What a Bradyrhizobium nucleotidyltransferase seems to want from an antibody Fv, mutant by mutant

The target is a predicted nucleotidyltransferase from Bradyrhizobium, and the sequence here may be only one domain of it.

Target: MIDGELAQQLADWAEATNAVAALWLFGSRANGTARADSDHDLALELRPKIKDHDWAFGDFICEGDDWKVQLRDIVRTDVSLVGFRDDLPGKFDPRVDGICLWRREKGTD

Starting antibody, heavy and light variable domains: VH: QVQLQQWGAGLLKPSETLSLTCAVYGGSFKYTDWSWIRQPPGKGLEWIGEINPEGETNYNPSLKSRVTISVDTSKNQFSLKLSSVTAADTAVYYCARMPPMAVPSFYDNWGQGTLVTVSS VL: DVVMTQSPLSLPVTPGEPASISCRSSQSRWKRKRYGYLDWYLQKPGQSPQLLIYLNSIRASGVPDRFSGSGSGTDFTLKISRVEAEDVGVYYCMQDDQNSATFGQGTKVEIK

The two are predicted to dock like this:
């Protein structure tokens, strides 16, 4: 369960993080089985590559540990952070039974 | 940053079971894929298998009947067992991880390697 | 099964000169998850393999810009614009198809 102040802080973080197209909650907190001390399972839908430059995945690989710390400071639990792209098939899809917390508006720089 | 530390017995007799453990420090254990890869002396890298966050395994078909990979999430460790070893199983064994991505990926961190020698 | 074929298998080089290694996948055209993505690893003498290039062309953290990767489909190339003595070792390509990972045979780069 994500309260309104927490949701806004997460949205502000995602908007400031240029690589993120959408922020998703999944796992136990999304399916209603979480304990109070359960971690937050967060997934970053990353923005598509520009031509042959996969800049958003590059940012996730380089900055992901820092982003996890920033998100942990917001949610006040451990965070498990997963990256994915809408246009690439994956090992699993965090959006199945997940909750979209924020999505970048199209045309926004 | 993420560190992988591995250990296990380095000298085996034929028919014994190889058993190696890999501990993960400084990174998330969840939503990452963990693999074992081996390298016979003077030869190339051979993928043994992997375990995913849900505990599902995939094994190299040539080794599948003898391989077990498992996790202990309470210790942030995963392990390899390879049964019925022969001299052909002599190799340096590496653990390795893929970053927490939901797409086909790559090994961004490797353990230090463990030489396992199977006597003839 | 996928086979990754590297060429050459042995590459003696003179420092300061360019080097090129190719990798070819035996299967890709009709696989459902055929992205054409390939990774390169360098194993320096006495060390574990380390990631060099991922997703065909993205350099891993700390990798010098003299290394570049290119290619798509089944044909991929790693280039070193000016080889340095620290670049010696065995270079491996690798492709992950979600059910398994397959390494090339390795290309040993050594100083002439």
């Amino acid at each position: 369960m994500i309260d309104g102040e927490l949701a806004q802080q997460l949205a502000d973080w995602a908007e400031a993080t240029n690589a993120v197209a959408a922020l998703w909650l999944f796992g136990s907190r999304a399916n209603g089985t979480a304990r109070a001390d359960s971690d937050h399972d967060l997934a970053l839908e990353l923005r598509p590559k520009i031509k042959d430059h996969d800049w958003a995945f590059g940012d996730f690989i380089c900055e992901g540990d820092d982003w996890k710390v920033q998100l942990r400071d917001i949610v006040r639990t451990d965070v498990s952070l997963v990256g994915f792209r809408d246009d690439l098939p994956g090992k699993f899809d965090p959006r199945v039974d997940g909750i979209c917390l924020w999505r970048r508006e199209k045309g926004t720089d | 940053q993420v560190q992988l530390q591995q250990w296990g017995a380095g000298l085996l007799k034929p028919s014994e079971t190889l058993s190696l453990t890999c501990a993960v420090y400084g990174g998330s254990f969840k939503y990452t894929d963990w693999s074992w890869i081996r390298q016979p002396p003077g030869k190339g890298l051979e993928w043994i298998g992997e375990i995913n966050p849900e505990g599902e395994t995939n094994y190299n078909p040539s080794l599948k009947s003898r391989v077990t990979i498992s996790v202990d999430t309470s210790k942030n460790q995963f392990s390899l067992k390879l049964s019925s070893v022969t001299a052909a199983d002599t190799a340096v064994y590496y653990c390795a991880r893929m970053p927490p991505m939901a797409v086909p990926s790559f090994y961004d961190n490797w353990g230090q390697g463990t030489l396992v020698t199977v006597s003839s | 099964d996928v086979v990754m074929t590297q060429s050459p298998l042995s590459l003696p080089v003179t420092p300061g000169e360019p080097a090129s290694i190719s990798c070819r996948s035996s299967q890709s055209r009709w696989k459902r998850k055929r992205y054409g993505y390939l990774d390169w690893y360098l194993q320096k003498p006495g060390q574990s393999p380390q990631l060099l290039i991922y997703l065909n062309s993205i350099r891993a953290s700390g990798v010098p810009d003299r290394f570049s990767g290119s290619g798509s489909g089944t044909d991929f190339t790693l280039k070193i614009s000016r080889v340095e003595a620290e670049d010696v070792g065995v270079y491996y390509c690798m492709q992950d198809d979600q059910n398994s990972a397959t390494f090339g045979q390795g290309t040993k780069v050594e100083i002439k």

Everything below, structures and outcomes alike, was computed by a structure prediction model, and none of it has been checked at the bench.

The first mutant carries three edits: H: tyrosine 31 to isoleucine, L: tyrosine 54 to asparagine and L: isoleucine 58 to aspartate. (H: is the heavy chain, L: the light chain, each numbered straight along the sequence shown.) Judged against the starting design, its predicted hold on the target is looser. In the start, H:Tyr31 in CDR-H1 lies against target Phe26, Asp41, Ser80, Val82 and Phe92 and hydrogen-bonds to Asp41. L:Tyr54, a framework residue, covers target Ile61, and L:Ile58 in CDR-L2 sits on target Asp54. The model doesn't settle on a pose for the mutant, so there are no new contacts to read. One likely factor is that isoleucine has no polar group to replace the bond to Asp41, but the three edits can't be separated.

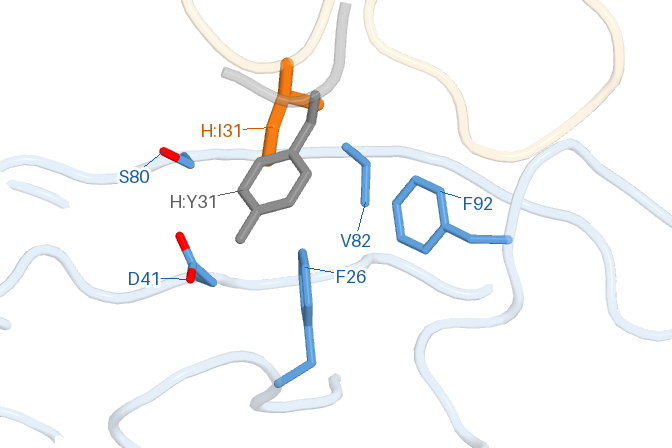
Close-up of H: tyrosine 31 to isoleucine, with the old side chain in gray, the new one in orange and target residues Phe26, Asp41, Ser80, Val82 and Phe92 in blue. Each close-up shows one of several predicted models, with close polar atoms joined by dashes; the description keeps to bonds found in a majority of the models.

Next is a single edit in CDR-L1, L: tyrosine 37 to glutamate. Affinity flag: predicted FLAT, about the same as the running best, which is still the starting design. The tyrosine rests on target Leu88, and the glutamate has no lasting contact with the target. Meanwhile H:Lys30 picks up target Ser80, H:Met101 picks up Gly83 and H:Ala102 picks up Pro94. My inference is that these small gains offset the lost greasy contact. The edit isn't carried forward.

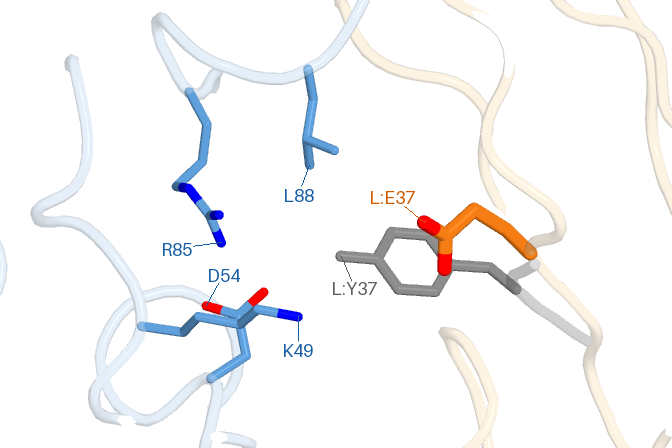
Close-up of L: tyrosine 37 to glutamate, with target residues Lys49, Asp54, Arg85 and Leu88.

The third mutant puts three larger side chains into CDR-H3: H: proline 99 to tryptophan, H: methionine 101 to phenylalanine and H: alanine 102 to methionine. The predicted affinity they confer trails that of the running best. Before the edits, H:Pro99 touches target Ile61, H:Met101 sits among Phe57, Phe60 and Ile61, and H:Ala102 lies on Phe92 while its backbone bonds to the backbones of Gly83 and Lys91. Afterwards the loop has no reliable placement. The added bulk may be too much for a loop held this close to the target, though which edit matters most is unknown.

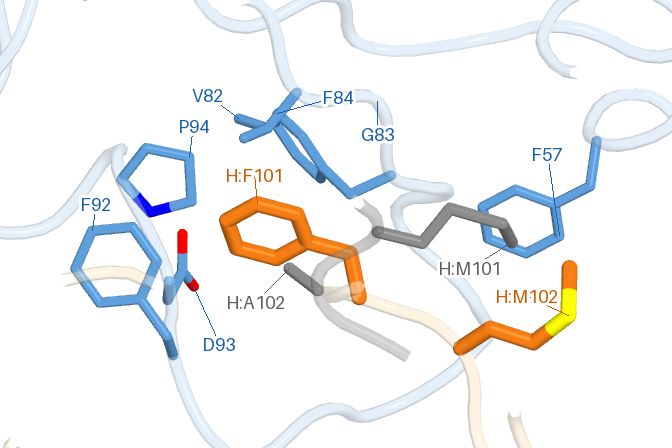
Close-up of H: methionine 101 to phenylalanine and H: alanine 102 to methionine, with target residues Phe57, Val82, Gly83, Phe84, Phe92, Asp93 and Pro94.

Another triple: H: alanine 102 to glutamine in CDR-H3, L: tyrosine 54 to aspartate in the framework and L: isoleucine 58 to lysine in CDR-L2. In terms of binding the target, these presumably make the binder inferior to the running best. The contacts at stake are H:Ala102's backbone bonds to target Gly83 and Lys91 and its packing on Phe92, L:Tyr54's cover over Ile61, and L:Ile58's contact with Asp54. The model can't place the mutant with confidence. A charged aspartate is a poor partner for greasy Ile61, which may contribute. Lysine 58 would at least have a charge opposite to Asp54's, so charge at that position doesn't explain the result.

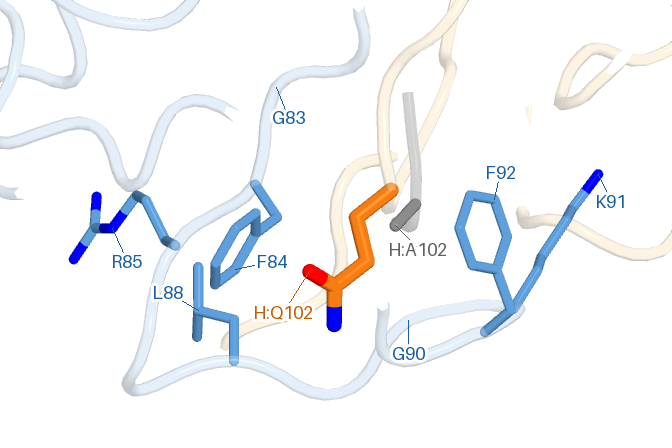
Close-up of H: alanine 102 to glutamine, with target residues Gly83, Phe84, Arg85, Leu88, Gly90, Lys91 and Phe92.

The fifth mutant combines H: methionine 98 to leucine and H: alanine 102 to glycine, both in CDR-H3, with L: tyrosine 37 to serine in CDR-L1. Judged against the running best, its predicted grip is looser. H:Met98 only grazes target Lys91 to begin with, H:Ala102 has the backbone bonds and Phe92 contact already described, and L:Tyr37 rests on Leu88. Again no trustworthy pose comes out. Glycine is more flexible than alanine, so the loop may hold its shape less well, but that is a guess about one edit of three.

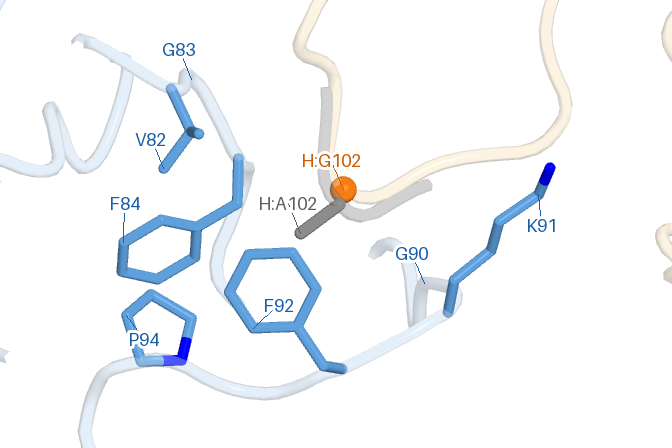
Close-up of H: alanine 102 to glycine, with target residues Val82, Gly83, Phe84, Gly90, Lys91, Phe92 and Pro94.

Now H: valine 103 to asparagine and H: aspartate 108 to leucine, both in CDR-H3, together with L: isoleucine 58 to asparagine in CDR-L2. Affinity flag: predicted UP, and by a large margin, so all three edits are carried forward. H:Val103 lies on target Phe57 and Leu88. H:Asn103 touches Phe84 and Leu88, and its side chain hydrogen-bonds to the backbones of Arg85, Leu88 and Pro89. H:Asp108 has no lasting contact, while H:Leu108 sits on Ile61. L:Ile58 trades its contact with Asp54 for an asparagine bond to Lys49. Some contacts disappear, including those of H:Phe106 and L:Tyr54 with Ile61. A polar side chain facing exposed loop backbone is a plausible part of the gain, but the three edits share the credit.

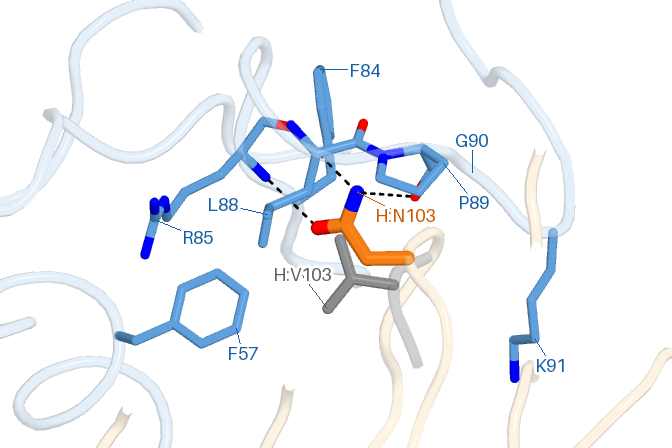
Close-up of H: valine 103 to asparagine, with target residues Phe57, Phe84, Arg85, Leu88, Pro89, Gly90 and Lys91.

On that new background come H: proline 100 to lysine and H: alanine 102 to isoleucine in CDR-H3, plus L: arginine 34 to phenylalanine in CDR-L1. The predicted affinity they confer trails that of the running best by a long way. H:Pro100 touches target Phe60 and bonds backbone to backbone with Gly83. H:Ala102 makes similar bonds to Gly83, Lys91 and Phe92 and lies against Phe84, Phe92 and Pro94. L:Arg34 has no steady contact. The mutant's pose is unresolved. Lysine puts a charge where proline met an aromatic ring, which may hurt, but the edits aren't separable.

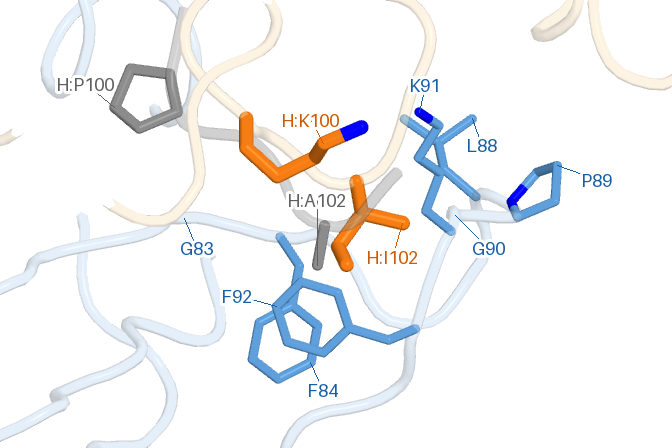
Close-up of H: proline 100 to lysine and H: alanine 102 to isoleucine, with target residues Gly83, Phe84, Leu88, Pro89, Gly90, Lys91 and Phe92.

A single edit follows in CDR-H3, H: methionine 101 to leucine. In terms of binding the target, it presumably makes the binder superior to the running best, and it is carried forward. Both side chains sit on target Phe57, Phe60 and Gly83. The methionine's backbone bond to Lys91 isn't seen with leucine, while H:Phe106 regains Ile61. Leucine is greasy like methionine but less floppy, which may help; the contacts alone don't really account for the improvement.

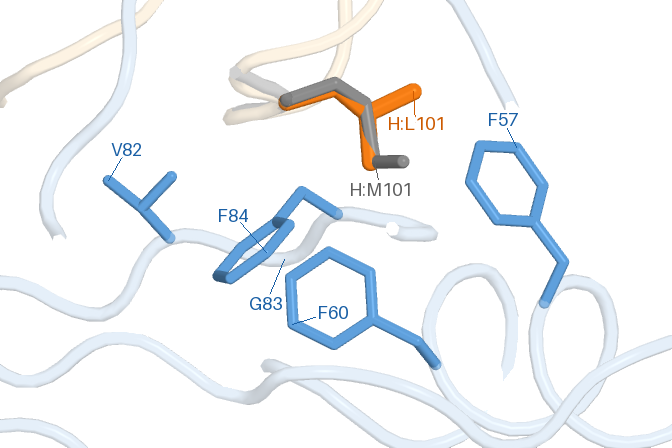
Close-up of H: methionine 101 to leucine, with target residues Phe57, Phe60, Val82, Gly83 and Phe84.

The next mutant has H: serine 28 to valine in CDR-H1, and H: phenylalanine 106 to leucine and H: leucine 108 to proline in CDR-H3. Judged against the running best, its predicted hold on the target is far looser. H:Ser28 merely brushes target Asp65, Lys68 and Leu81. H:Phe106 covers Phe57 and Ile61, and H:Leu108 also sits on Ile61. With no dependable pose, the new contacts are unknown. Two of the edits shrink greasy side chains over Ile61, a reasonable suspect but not an isolated one.

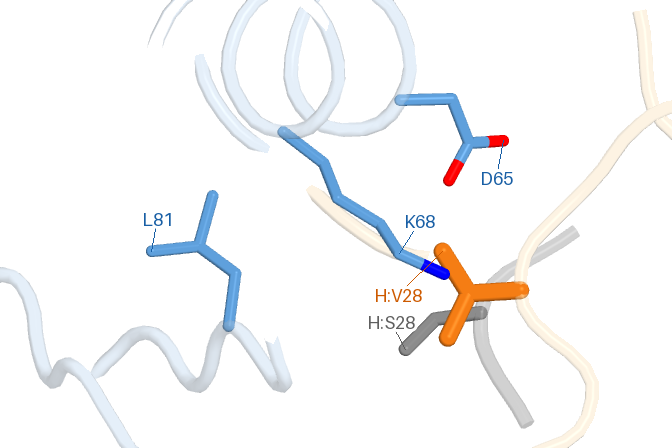
Close-up of H: serine 28 to valine, the variant laid onto the earlier design's pose, with target residues Asp65, Lys68 and Leu81.

Here the edits are H: leucine 101 to isoleucine and H: asparagine 103 to aspartate in CDR-H3, with L: tyrosine 35 to asparagine in CDR-L1. Affinity flag: predicted DOWN, heavily. Isoleucine 101 keeps the contacts with target Phe57, Phe60 and Gly83, and L:35 has no steady contact before or after. The visible change is at H:103, where aspartate touches Pro89 and Gly90 but loses every side-chain bond to the backbones of Arg85, Leu88 and Pro89. Aspartate is about asparagine's size but charged, so charge may be what this spot tolerates poorly. L:Tyr37 also leaves Pro89.

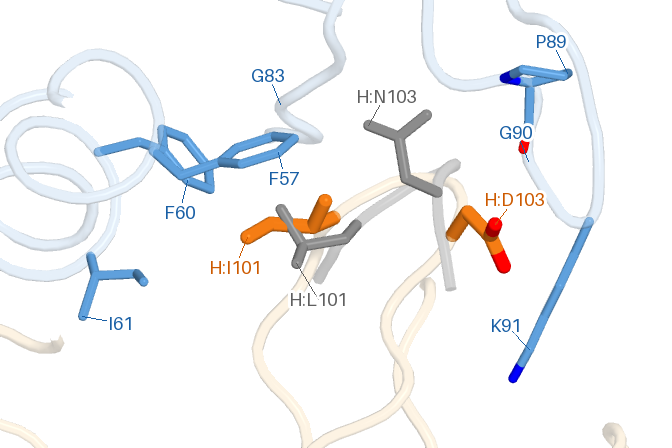
Close-up of H: leucine 101 to isoleucine and H: asparagine 103 to aspartate, with target residues Phe57, Phe60, Ile61, Gly83, Pro89, Gly90 and Lys91.

This mutant has H: tyrosine 31 to tryptophan in CDR-H1, H: asparagine 103 to tyrosine in CDR-H3 and L: serine 57 to leucine in CDR-L2. The predicted affinity they confer trails that of the running best by a wide margin. Tryptophan 31 keeps the bond to target Asp41 and the contacts with Phe26 and Val82, swapping Ser80 for Phe92. Tyrosine 103 gains greasy contact with Phe57 and Gly90, yet all of asparagine's bonds to the loop backbone are gone. L:57 makes only glancing contact either way. The lost bonds at 103 are the likeliest reason, given how little else changes.

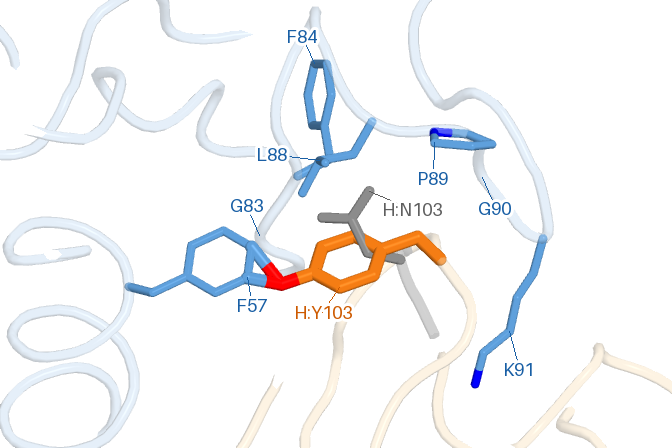
Close-up of H: asparagine 103 to tyrosine, with target residues Phe57, Gly83, Phe84, Leu88, Pro89, Gly90 and Lys91.

Next, H: serine 28 to lysine in CDR-H1, with H: alanine 102 to methionine and H: proline 104 to tryptophan in CDR-H3. In terms of binding the target, these presumably make the binder far inferior to the running best. Lysine 28 just grazes target Lys68, a like charge. Methionine 102 adds Val82 but drops one backbone bond, to Phe92. Proline 104 sits on Pro89, whereas tryptophan 104 has only a faint contact with Lys91. Tryptophan's bulk seems to find no home here, though that can't be pinned down as the cause.

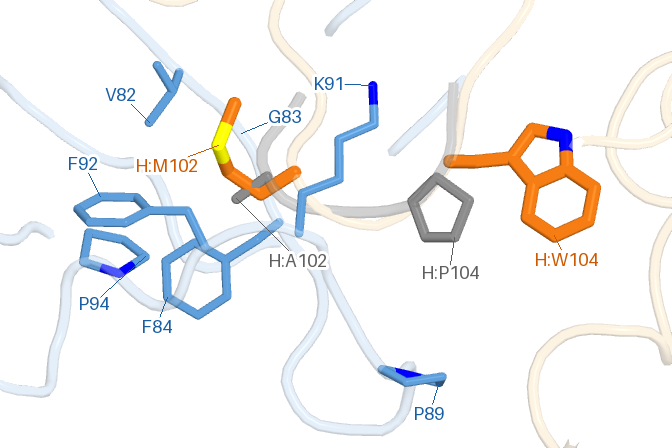
Close-up of H: alanine 102 to methionine and H: proline 104 to tryptophan, with target residues Val82, Gly83, Phe84, Pro89, Lys91, Phe92 and Pro94.

H: asparagine 103 to aspartate comes back, this time with H: serine 105 to glycine, also in CDR-H3, and L: arginine 34 to glycine in CDR-L1. Judged against the running best, the mutant's predicted hold is far looser. Aspartate 103 still lies on target Phe84 and Leu88 and adds Phe57, but of the three backbone partners only Arg85 remains. Position H:105 lightly touches Lys91 before and after, and L:Arg34 gives up a slight contact with Pro89. The charge at 103 is again a fair suspect, with two other edits in the mix.

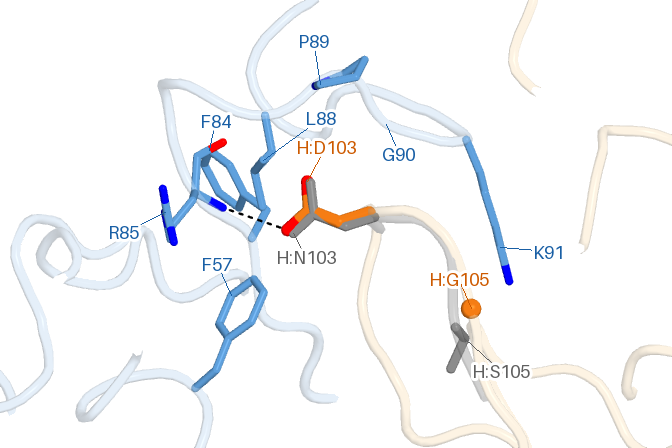
Close-up of H: asparagine 103 to aspartate and H: serine 105 to glycine, with target residues Phe57, Phe84, Arg85, Leu88, Pro89, Gly90 and Lys91.

Then one edit in CDR-L1, L: tyrosine 37 to phenylalanine. Affinity flag: predicted FLAT, so the running best stays. The tyrosine lies on target Pro89, and the phenylalanine covers both Leu88 and Pro89. Dropping the hydroxyl costs nothing visible, probably because the ring was making the contact.

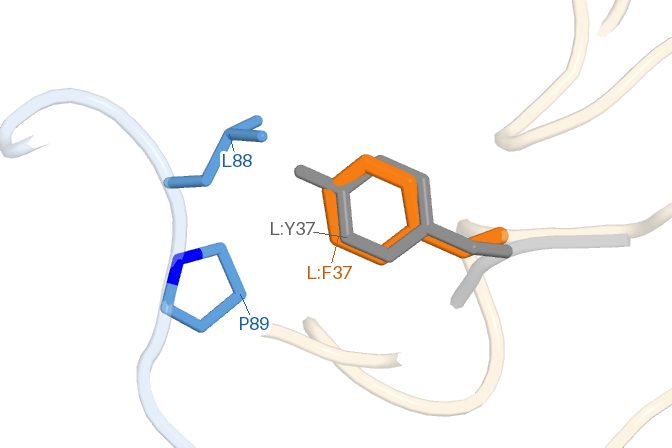
Close-up of L: tyrosine 37 to phenylalanine, with target residues Leu88 and Pro89.

Another lone edit, H: methionine 98 to alanine, sits at the start of CDR-H3. The predicted affinity it confers trails that of the running best. Neither side chain has a steady contact with the target. Elsewhere, H:Ser105 gains a hydrogen bond to target Lys91 and H:Asn103 loses its bond to the backbone of Leu88. Methionine is much larger than alanine, so it may help support the loop from behind, but the contacts can't confirm that.

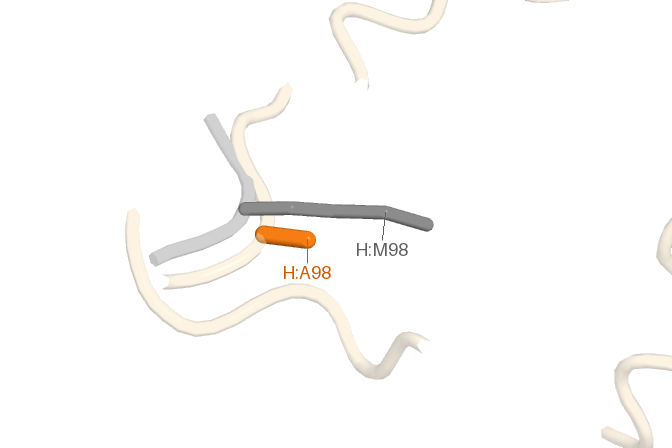
Close-up of H: methionine 98 to alanine, with no target residue close enough to be drawn.

This triple is H: aspartate 33 to tyrosine in CDR-H1, H: proline 104 to leucine in CDR-H3 and L: alanine 60 to leucine in CDR-L2. In terms of binding the target, they presumably make the binder superior to the running best, and all three are carried forward. Aspartate 33 has only a weak contact with target Lys91, while tyrosine 33 lies squarely against it. Proline 104 leaves Pro89; leucine 104 sits on Phe57, and its backbone bonds to Lys91. Leucine 60 just reaches Ile61. H:Leu101 also gains Ile61, H:Asn103 gains Phe57, and L:Tyr54 bonds to the backbone of Gly58. More greasy surface over Phe57 and Ile61 fits the improvement, with no single edit isolated.

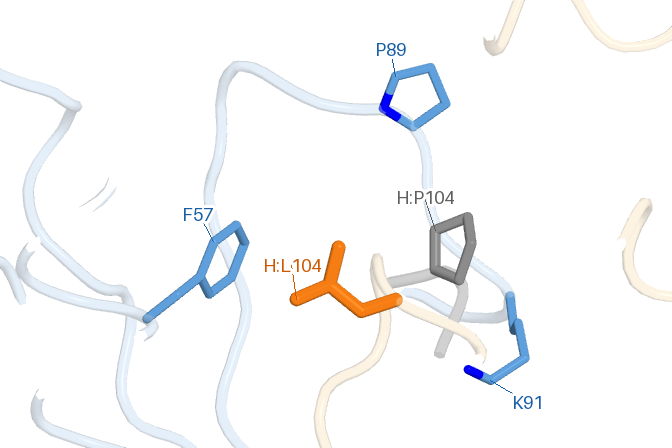
Close-up of H: proline 104 to leucine, with target residues Phe57, Pro89 and Lys91.

The next mutant has H: glycine 26 to tryptophan and H: glycine 27 to tyrosine in CDR-H1, plus L: leucine 60 to tyrosine in CDR-L2. Judged against the running best, its predicted hold on the target is looser. The glycines only skim target Asp65 and Lys68, and their bulky replacements do no better. Tyrosine 60 does settle on Ile61. Against that, H:Tyr31 loses Phe92, and the backbones of H:Leu101 and H:Leu104 lose their bonds to Lys91. Large rings in place of two glycines may disturb the neighboring loops, though this is only an inference.

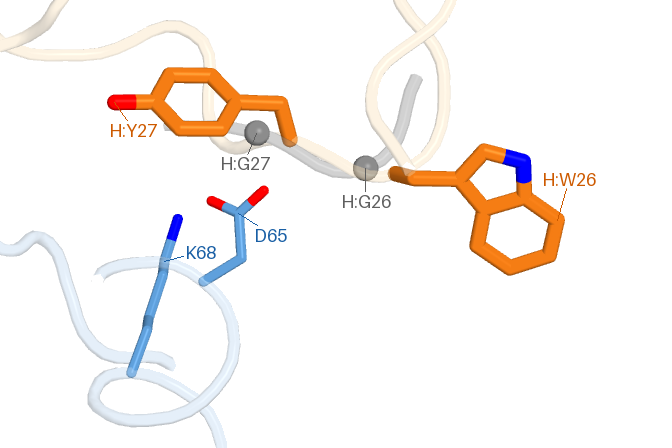
Close-up of H: glycine 26 to tryptophan and H: glycine 27 to tyrosine, with target residues Asp65 and Lys68.

That leaves the mutant with tyrosine 33 and leucine 104 as the overall best, predicted to bind far better than the start. It differs from the start by H: aspartate 33 to tyrosine, methionine 101 to leucine, valine 103 to asparagine, proline 104 to leucine and aspartate 108 to leucine, and by L: isoleucine 58 to asparagine and alanine 60 to leucine.

Final design: VH: QVQLQQWGAGLLKPSETLSLTCAVYGGSFKYTYWSWIRQPPGKGLEWIGEINPEGETNYNPSLKSRVTISVDTSKNQFSLKLSSVTAADTAVYYCARMPPLANLSFYLNWGQGTLVTVSS VL: DVVMTQSPLSLPVTPGEPASISCRSSQSRWKRKRYGYLDWYLQKPGQSPQLLIYLNSNRLSGVPDRFSGSGSGTDFTLKISRVEAEDVGVYYCMQDDQNSATFGQGTKVEIK

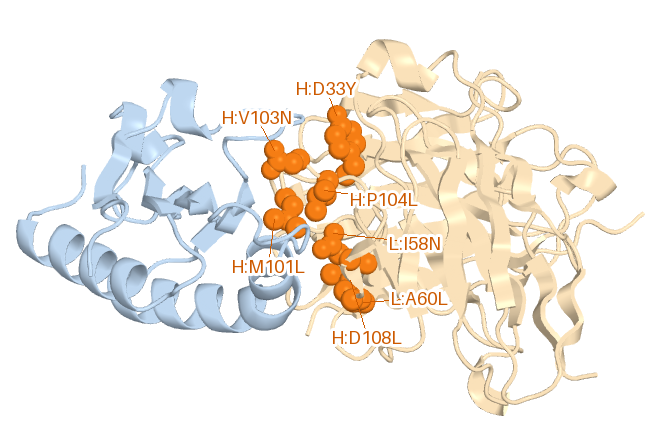
The whole final complex, target in pale blue and binder in pale orange, with the side chains that differ from the start as orange spheres.

So what does this target want? The predictions favor a CDR-H3 that is greasy at most contact points and polar at one. Target Phe57, Phe60 and Ile61 form a greasy patch, met by H:Leu101, Leu104, Phe106 and Leu108. Leucine at 101 has the best support, since it was tested alone against methionine.

H:103 favors a neutral polar side chain. Asparagine reaches the backbones of target Arg85, Leu88 and Pro89, while aspartate and tyrosine both lose some or all of those bonds in mutants predicted to be far worse. Other edits were always present, so this is a strong hint, not proof.

H:Ala102 is best left alone: glycine, glutamine, methionine and isoleucine all appear only in losing combinations. In CDR-H1, the predictions favor tyrosine at 31, against target Asp41 and its greasy neighbors, and an aromatic at 33 against Lys91. H:Lys30 was never varied, and it pairs with the acidic Asp39 and Asp41.

On the light chain, keep L:Tyr54 near target Ile61; asparagine and aspartate there appear only in losing mutants. Asparagine at L:58, bonded to Asp54 in the final model, came in with a winning set. L:37 is forgiving, as glutamate and phenylalanine each leave the prediction flat.

What to avoid is charge at H:103, bulk at H:102 and large rings at H:26 and H:27. Don't trim H:Met98 to alanine either, even though it hardly touches the target.